Designing a minibinder for a Streptomyces ADF-H domain-containing protein

The target is an ADF-H domain-containing protein from Streptomyces, or possibly one domain of it: MSSSIGLLEGCREVLHHLKETREINTVILRFAETPDVLLVEVEGNLTHEELVAALPVDEARLVVHELSFATPEGARRHEQVLILWVPSGAGWQEESYTAGYAALKEYLPDVRVHLTARRSDQLEYRRLVALAG

The starting binder has 86 residues: NVEELEEEIKELKRMVEEARENPSEERFKEIYERINEYYMRVYKERRRLAGGGDYRKVSRLITLSKVLNAQMDELMRLYKRYKASQ

A model of the two together, with the target as the first chain:
Amino acid sequence: MSSSIGLLEGCREVLHHLKETREINTVILRFAETPDVLLVEVEGNLTHEELVAALPVDEARLVVHELSFATPEGARRHEQVLILWVPSGAGWQEESYTAGYAALKEYLPDVRVHLTARRSDQLEYRRLVALAG
Amino acid sequence: NVEELEEEIKELKRMVEEARENPSEERFKEIYERINEYYMRVYKERRRLAGGGDYRKVSRLITLSKVLNAQMDELMRLYKRYKASQ
């Protein structure tokens, strides 16, 4: 069926849309019933608060999100971040999602900011800006 | 167009039911390929209509994307069961 950790053509198209056009700022991915196929669960324009709210409290996800912030000088910066979300209770999913995270790093080499988060406080806006900055 | 995609995805759902009853590698492969094709077409139509103000059509297309994801979940579940029985 799928020959690799599967970025379906649709998944690749959505990631390309985010990366090249910046018409959307967020893609949230989950595995299908088996861990060989990644599906796009959410794609669109989410505020930081909406992004955090979209992550399940007890399930893992992979996220590509464009963080937008102002420098102290007032210039706007945009940084794409790759997030491995593995909350408490999602330990059984961690191995497969870690593999998907590695695959996305290879597929998206220009997304240089990476983090693993197990709690929502690790995704606070200011922490993400500090990591990107 | 949206109506055409809706009809094609209704037929896809019937194909999944047929594969549940009469599983085969050929049926699973065909359904997998159609889900991928329809997902691409749905997403491209969503982009084409984005910003055009036809929120009802866009909402229908978003629903179709969710239906396609659900069909992929079911397909993978059926395929796993089938392979275990081989």
């Amino acid at each position: 069926m799928s020959s690799s950790i599967g970025l379906l053509e649709g998944c690749r198209e959505v990631l390309h849309h985010l990366k090249e056009t910046r018409e959307i700022n967020t893609v949230i991915l989950r595995f299908a019933e088996t861990p060989d196929v990644l599906l796009v669960e959410v794609e669109g324009n989410l505020t930081h608060e909406e992004l955090v709210a979209a992550l399940p409290v007890d399930e893992a996800r992979l996220v590509v999100h464009e963080l937008s912030f102002a420098t102290p000088e007032g210039a706007r910066r945009h940084e794409q971040v790759l997030i491995l979300w593995v909350p408490s209770g999602a330990g059984w999913q961690e191995e497969s999602y870690t593999a998907g995270y590695a695959a996305l790093k290879e597929y998206l080499p220009d997304v240089r900011v990476h983090l693993t988060a197990r709690r929502s406080d690790q995704l606070e806006y200011r922490r993400l800006v500090a990591l990107a900055g | 167009n949206v109506e055409e995609l809706e009809e094609e995805i209704k037929e896809l759902k019937r194909m999944v039911e047929e594969a549940r009853e009469n599983p085969s590698e050929e049926r699973f492969k065909e359904i997998y390929e159609r889900i991928n094709e329809y997902y691409m077409r749905v997403y491209k139509e969503r982009r084409r209509l984005a910003g055009g103000g036809d929120y009802r059509k866009v909402s229908r297309l978003i629903t179709l994307s969710k239906v396609l994801n659900a069909q992929m979940d079911e397909l993978m579940r059926l395929y796993k069961r089938y392979k275990a029985s081989q």

Two binder helices cover the site. Helix 2 runs along target L8, E9, G10, E13, V14 and H17, and its arginines form salt bridges with target E13, E23 and E43. Helix 3 rests on the nonpolar target residues M1, V37 and L39, and pairs charges with target R30 and E33.

All structures and outcomes here come from computation, not from measurement. Each mutant is made from, and compared with, the best design so far, called the reference.

1. What does Y79R do, replacing an aromatic residue on binder helix 3 with a positive one? Result: The mutant ranks higher and becomes the reference. Tyrosine and arginine both lie against target M1, so the contacts do not explain the gain.

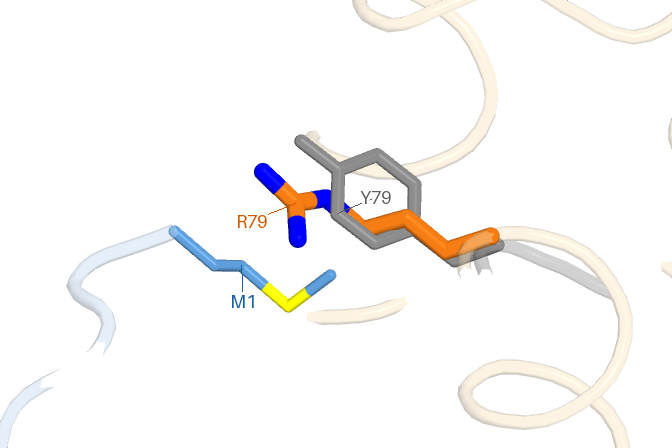
Y79R beside target M1, with the old side chain in gray, the new one in orange and the target residue in blue. Here and below, any dashes link polar atoms that lie close in one sampled model; the discussion ignores those that don't recur across predictions.

2. How does M40V fare, shortening a nonpolar side chain on binder helix 2? Result: By the model, this mutant is more likely to bind, and the mutation is kept. Methionine touches target E9 and E13, while valine keeps only E9. Binder K44 now reaches target E13, and binder Y32 leaves target M1. A compact side chain may fit more easily against this target helix.

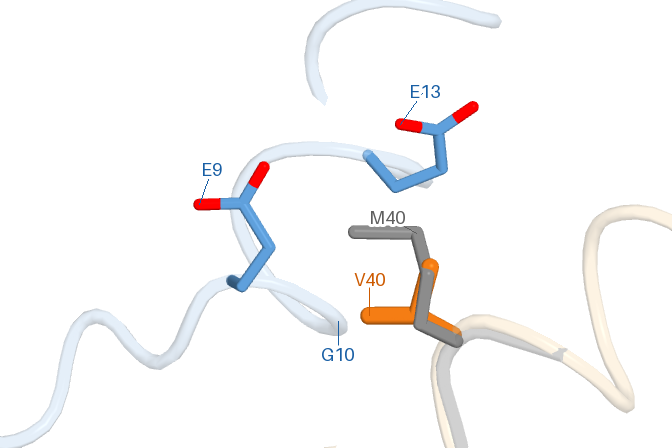
M40V with target E9, G10 and E13.

3. Does R46K, exchanging one positive residue for another on binder helix 2, make a difference? Result: It ranks about the same, and the reference keeps R46. Either residue forms a salt bridge with target E43, which suggests that either charged group serves. Target E13 loses its contact with binder K44 and its salt bridge with binder R47, at no evident cost.

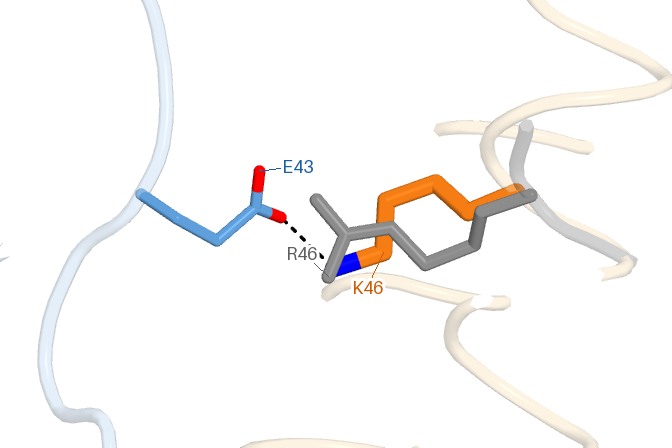
R46K next to target E43.

4. What happens when Y39N puts a small amide in place of a ring on binder helix 2? Result: The mutant ranks lower and is set aside. Tyrosine only grazes target G10, and asparagine only grazes target L8. Further along, binder K44 leaves target E13, and binder R47 loses its hydrogen bond to target H17 and its salt bridge with target E23. The ring may help position the helix despite making little direct contact.

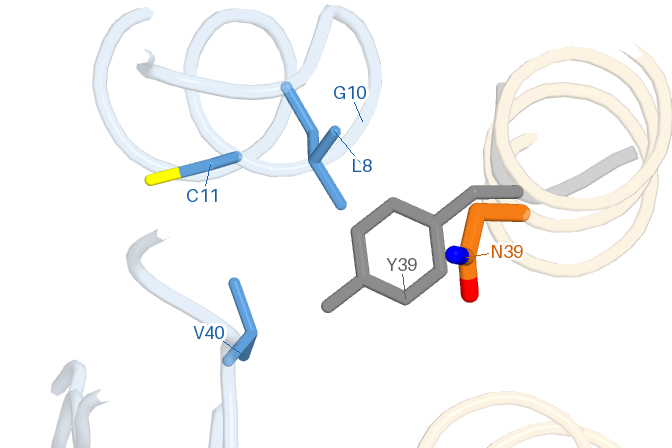
Y39N among target L8, G10, C11 and V40.

5. And Y39F, which removes only the hydroxyl from that ring? Result: The ranking is essentially unchanged, so Y39 stays. Phenylalanine sits against target G10 and V40, a fuller contact than tyrosine's light touch on G10. The hydroxyl appears dispensable.

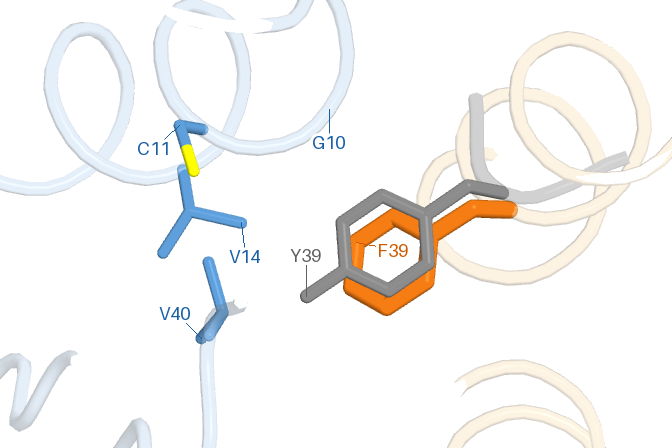
Y39F with target G10, C11, V14 and V40.

6. What comes of K44R, which brings a guanidinium group to binder helix 2? Result: By the model, it is about as likely to bind, and K44 is retained. Arginine keeps lysine's contact with target E13 and adds a salt bridge to it, but binder R47 loses its own bridge to that glutamate. One pairing may simply replace the other.

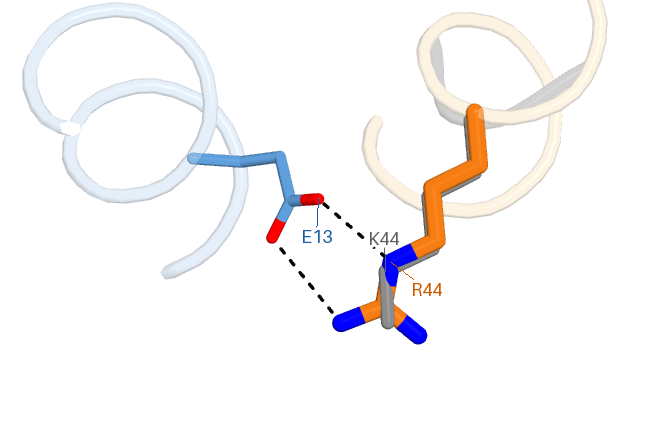
K44R beside target E13.

7. How does Y39M compare, with a flexible nonpolar chain in place of the binder's ring? Result: It ranks lower, leaving the reference as it is. A faint contact with target G10 gives way to faint ones with target L8 and L39. Binder M76 gains contact with target E33, but binder R47 loses its polar links to target E13, H17 and E23. Together, the asparagine, phenylalanine and methionine mutants suggest that this position needs an aromatic ring, and that hydrophobicity alone is not enough.

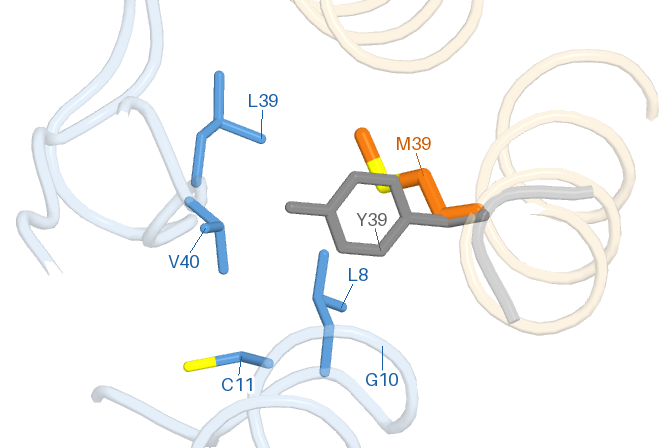
Y39M among target L8, G10, C11, L39 and V40.

8. What is the effect of M76D, which turns a nonpolar residue on binder helix 3 into an acid? Result: The mutant is far less likely to bind, by the model, and is dropped. Methionine lightly brushes target loop residues A32, E33, T34, D36 and V37. Aspartate presses against target E33 and hydrogen bonds to the backbone of E33 and T34, as well as the T34 side chain, while binder N36 gains a bond to the backbone of target E9. However, the new charge sits close to target D36. Repulsion and the cost of stripping water from a carboxylate probably outweigh the added bonds.

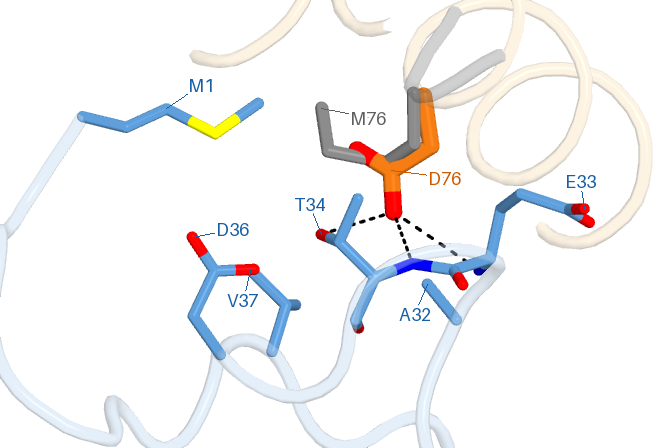
M76D with target M1, A32, E33, T34, D36 and V37.

9. What follows when R47E reverses a charge on binder helix 2? Result: It ranks far lower, and R47 stays. Arginine forms salt bridges with target E13 and E23 and a hydrogen bond to target H17, whereas glutamate merely leans on H17. Binder N36 also trades its contact with target L8 for a bond to the backbone of target E9. The likely cause is a negative charge placed where two target acids favor a positive one.

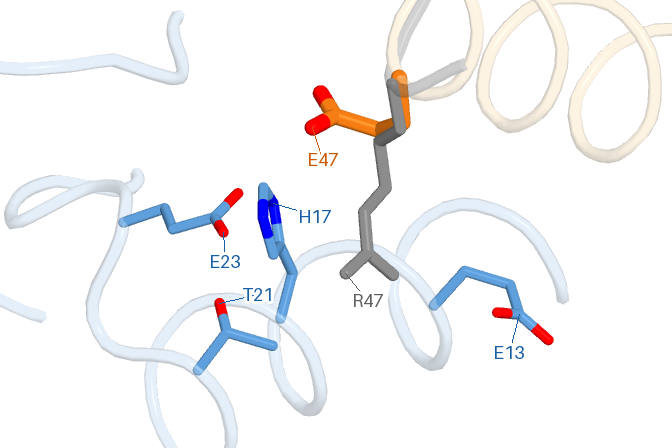
R47E among target E13, H17, T21 and E23.

10. How does D73L fare, exchanging an acid on binder helix 3 for a nonpolar residue? Result: The model makes binding far less likely, and the mutation is discarded. Aspartate forms a salt bridge with target R30 and a hydrogen bond to the backbone of target E33, despite lying near that glutamate's charge. The mutant cannot be placed reliably on the target, so its contacts are unknown. Leucine can make neither bond, which suggests that D73 is an anchor.

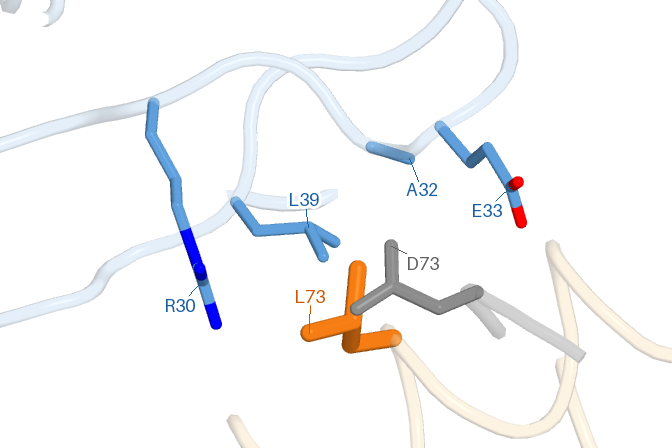
D73L with target R30, A32, E33 and L39.

11. What does Y43I do, putting a branched aliphatic residue on binder helix 2? Result: This mutant ranks far lower and is not kept. Tyrosine spans target E13, V14, H17 and E43 and hydrogen bonds to H17, while isoleucine reaches only target G10 and V14. Binder R46 and R47 gain bonds to the target backbone, but R47 loses its bridge to target E23 and binder N36 leaves target L8. Isoleucine seems too short to cover this surface.

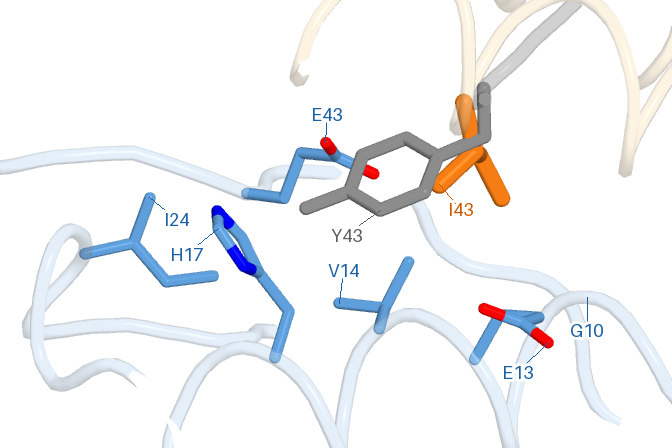
Y43I among target G10, E13, V14, H17, I24 and E43.

12. What about Y43F, with a ring but no hydroxyl at the same binder position? Result: It ranks lower, so tyrosine remains. Phenylalanine covers the same target residues without the hydrogen bond to H17, and binder R47 loses its polar links to target E13, H17 and E23. The drop is smaller than with isoleucine, suggesting that the ring does much of the work.

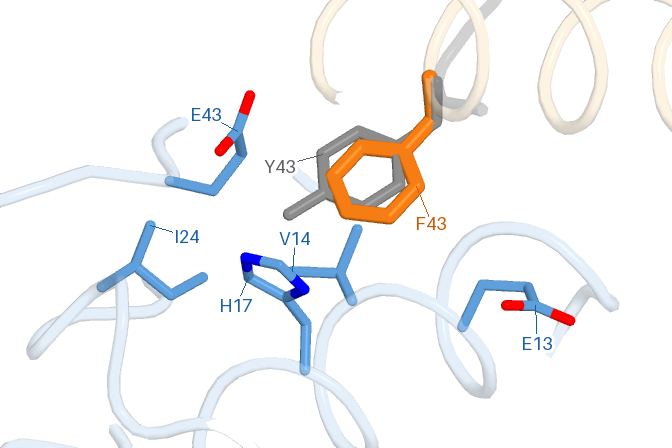
Y43F with target E13, V14, H17, I24 and E43.

13. Does Y32R, adding a positive charge to binder helix 2, shift the ranking? Result: The mutant is about level with the reference, which keeps Y32. Tyrosine's marginal contacts with target L8 and V37 are replaced by a salt bridge with target D36, apparently an even trade.

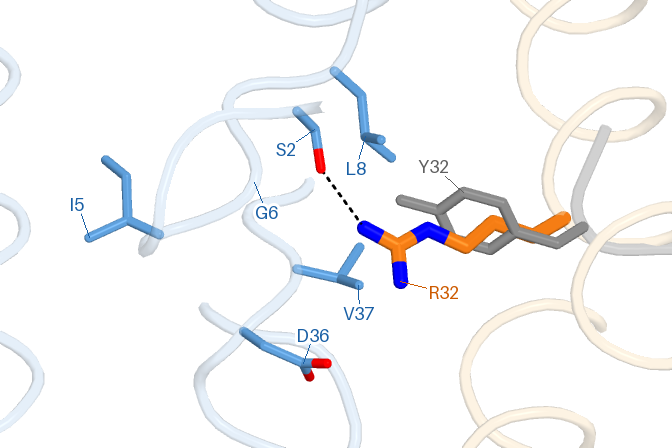
Y32R near target S2, I5, G6, L8, D36 and V37.

14. How does V40S compare, placing a small polar residue on binder helix 2? Result: By the model, it is less likely to bind, and valine stays. Valine rests on target E9, whereas serine only skims target G10 and E13, although binder Y32 regains target M1. Since methionine also ranks below valine, a modest amount of nonpolar bulk seems to fit best.

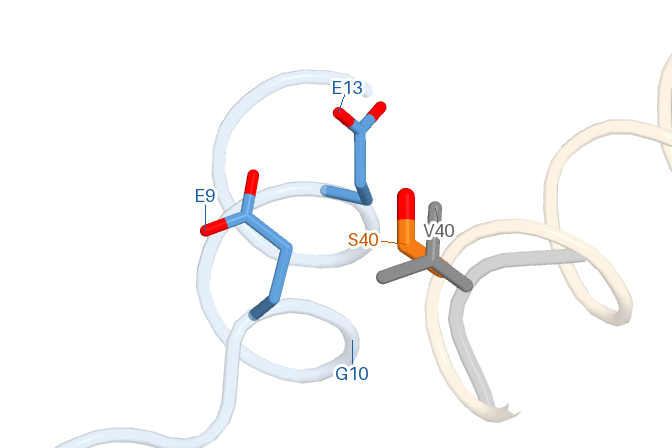
V40S beside target E9, G10 and E13.

15. What happens when N36D turns an amide on binder helix 2 into an acid? Result: The mutant ranks higher and takes over as the reference. Aspartate keeps asparagine's contact with target L8, adds one with target E9, and hydrogen bonds to the backbone of target E9 and G10. Backbone NH groups at the start of a helix are good partners for a carboxylate, which may explain the gain. Binder Y32, M72 and K80 also gain contacts with target V37, L8 and T34, respectively.

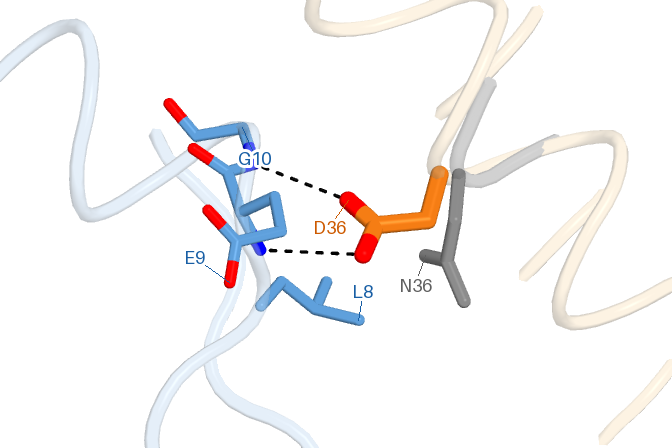
N36D with target L8, E9 and G10.

16. How does Y43F fare in a binder that now carries N36D? Result: It ranks about the same, and Y43 is retained. The ring keeps its contacts with target E13, V14, H17 and E43, while both binder position 43 and R47 lose their hydrogen bonds to target H17. Unlike the earlier Y43F mutant, this one loses no salt bridges relative to its reference, so the hydroxyl's value seems to depend on the surrounding interface.

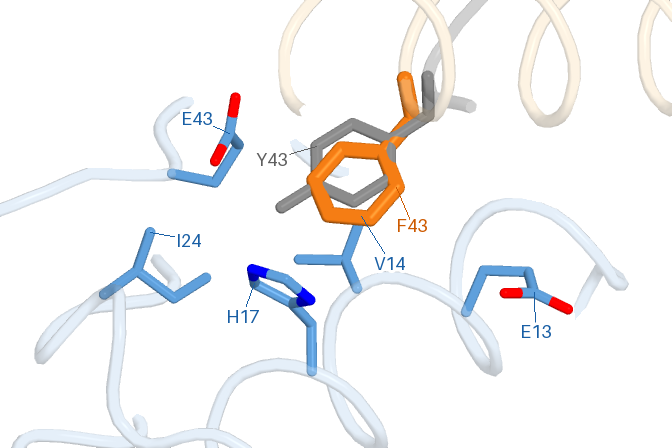
Y43F in the N36D binder, with target E13, V14, H17, I24 and E43.

The best design combines Y79R, M40V and N36D. It ranks far higher than the start, and its interface is predicted with confidence: NVEELEEEIKELKRMVEEARENPSEERFKEIYERIDEYYVRVYKERRRLAGGGDYRKVSRLITLSKVLNAQMDELMRLRKRYKASQ

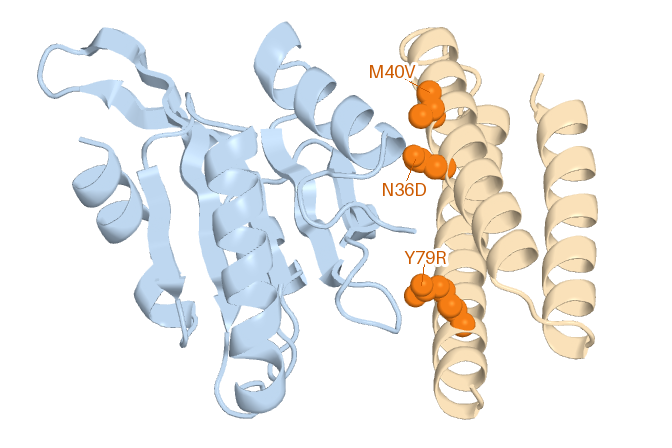
The final complex, with the target in pale blue, the binder in pale orange and side chains that differ from the start as orange spheres.

On binder helix 2, the predictions favor aspartate at 36 facing the backbone of target E9 and G10, a compact valine at 40, and aromatic rings at 39 and 43, with tyrosine the safer choice at 43. They also favor positive residues at binder 46, opposite target E43, and at binder 47, near target H17 and its acidic neighbors. In the final design, binder R47 holds target H17 without its earlier salt bridges.

On binder helix 3, they favor D73 paired with target R30, M76 against target M1, T34 and V37, and R79 beside target M1. Binder N69, M72 and R77 also make contacts but remain untested. The changes to avoid in the binder are removing the ring at 39 or 43, shrinking 40 to serine, replacing D73 with leucine, and placing an acid at 47 or 76, close to the target's own carboxylates.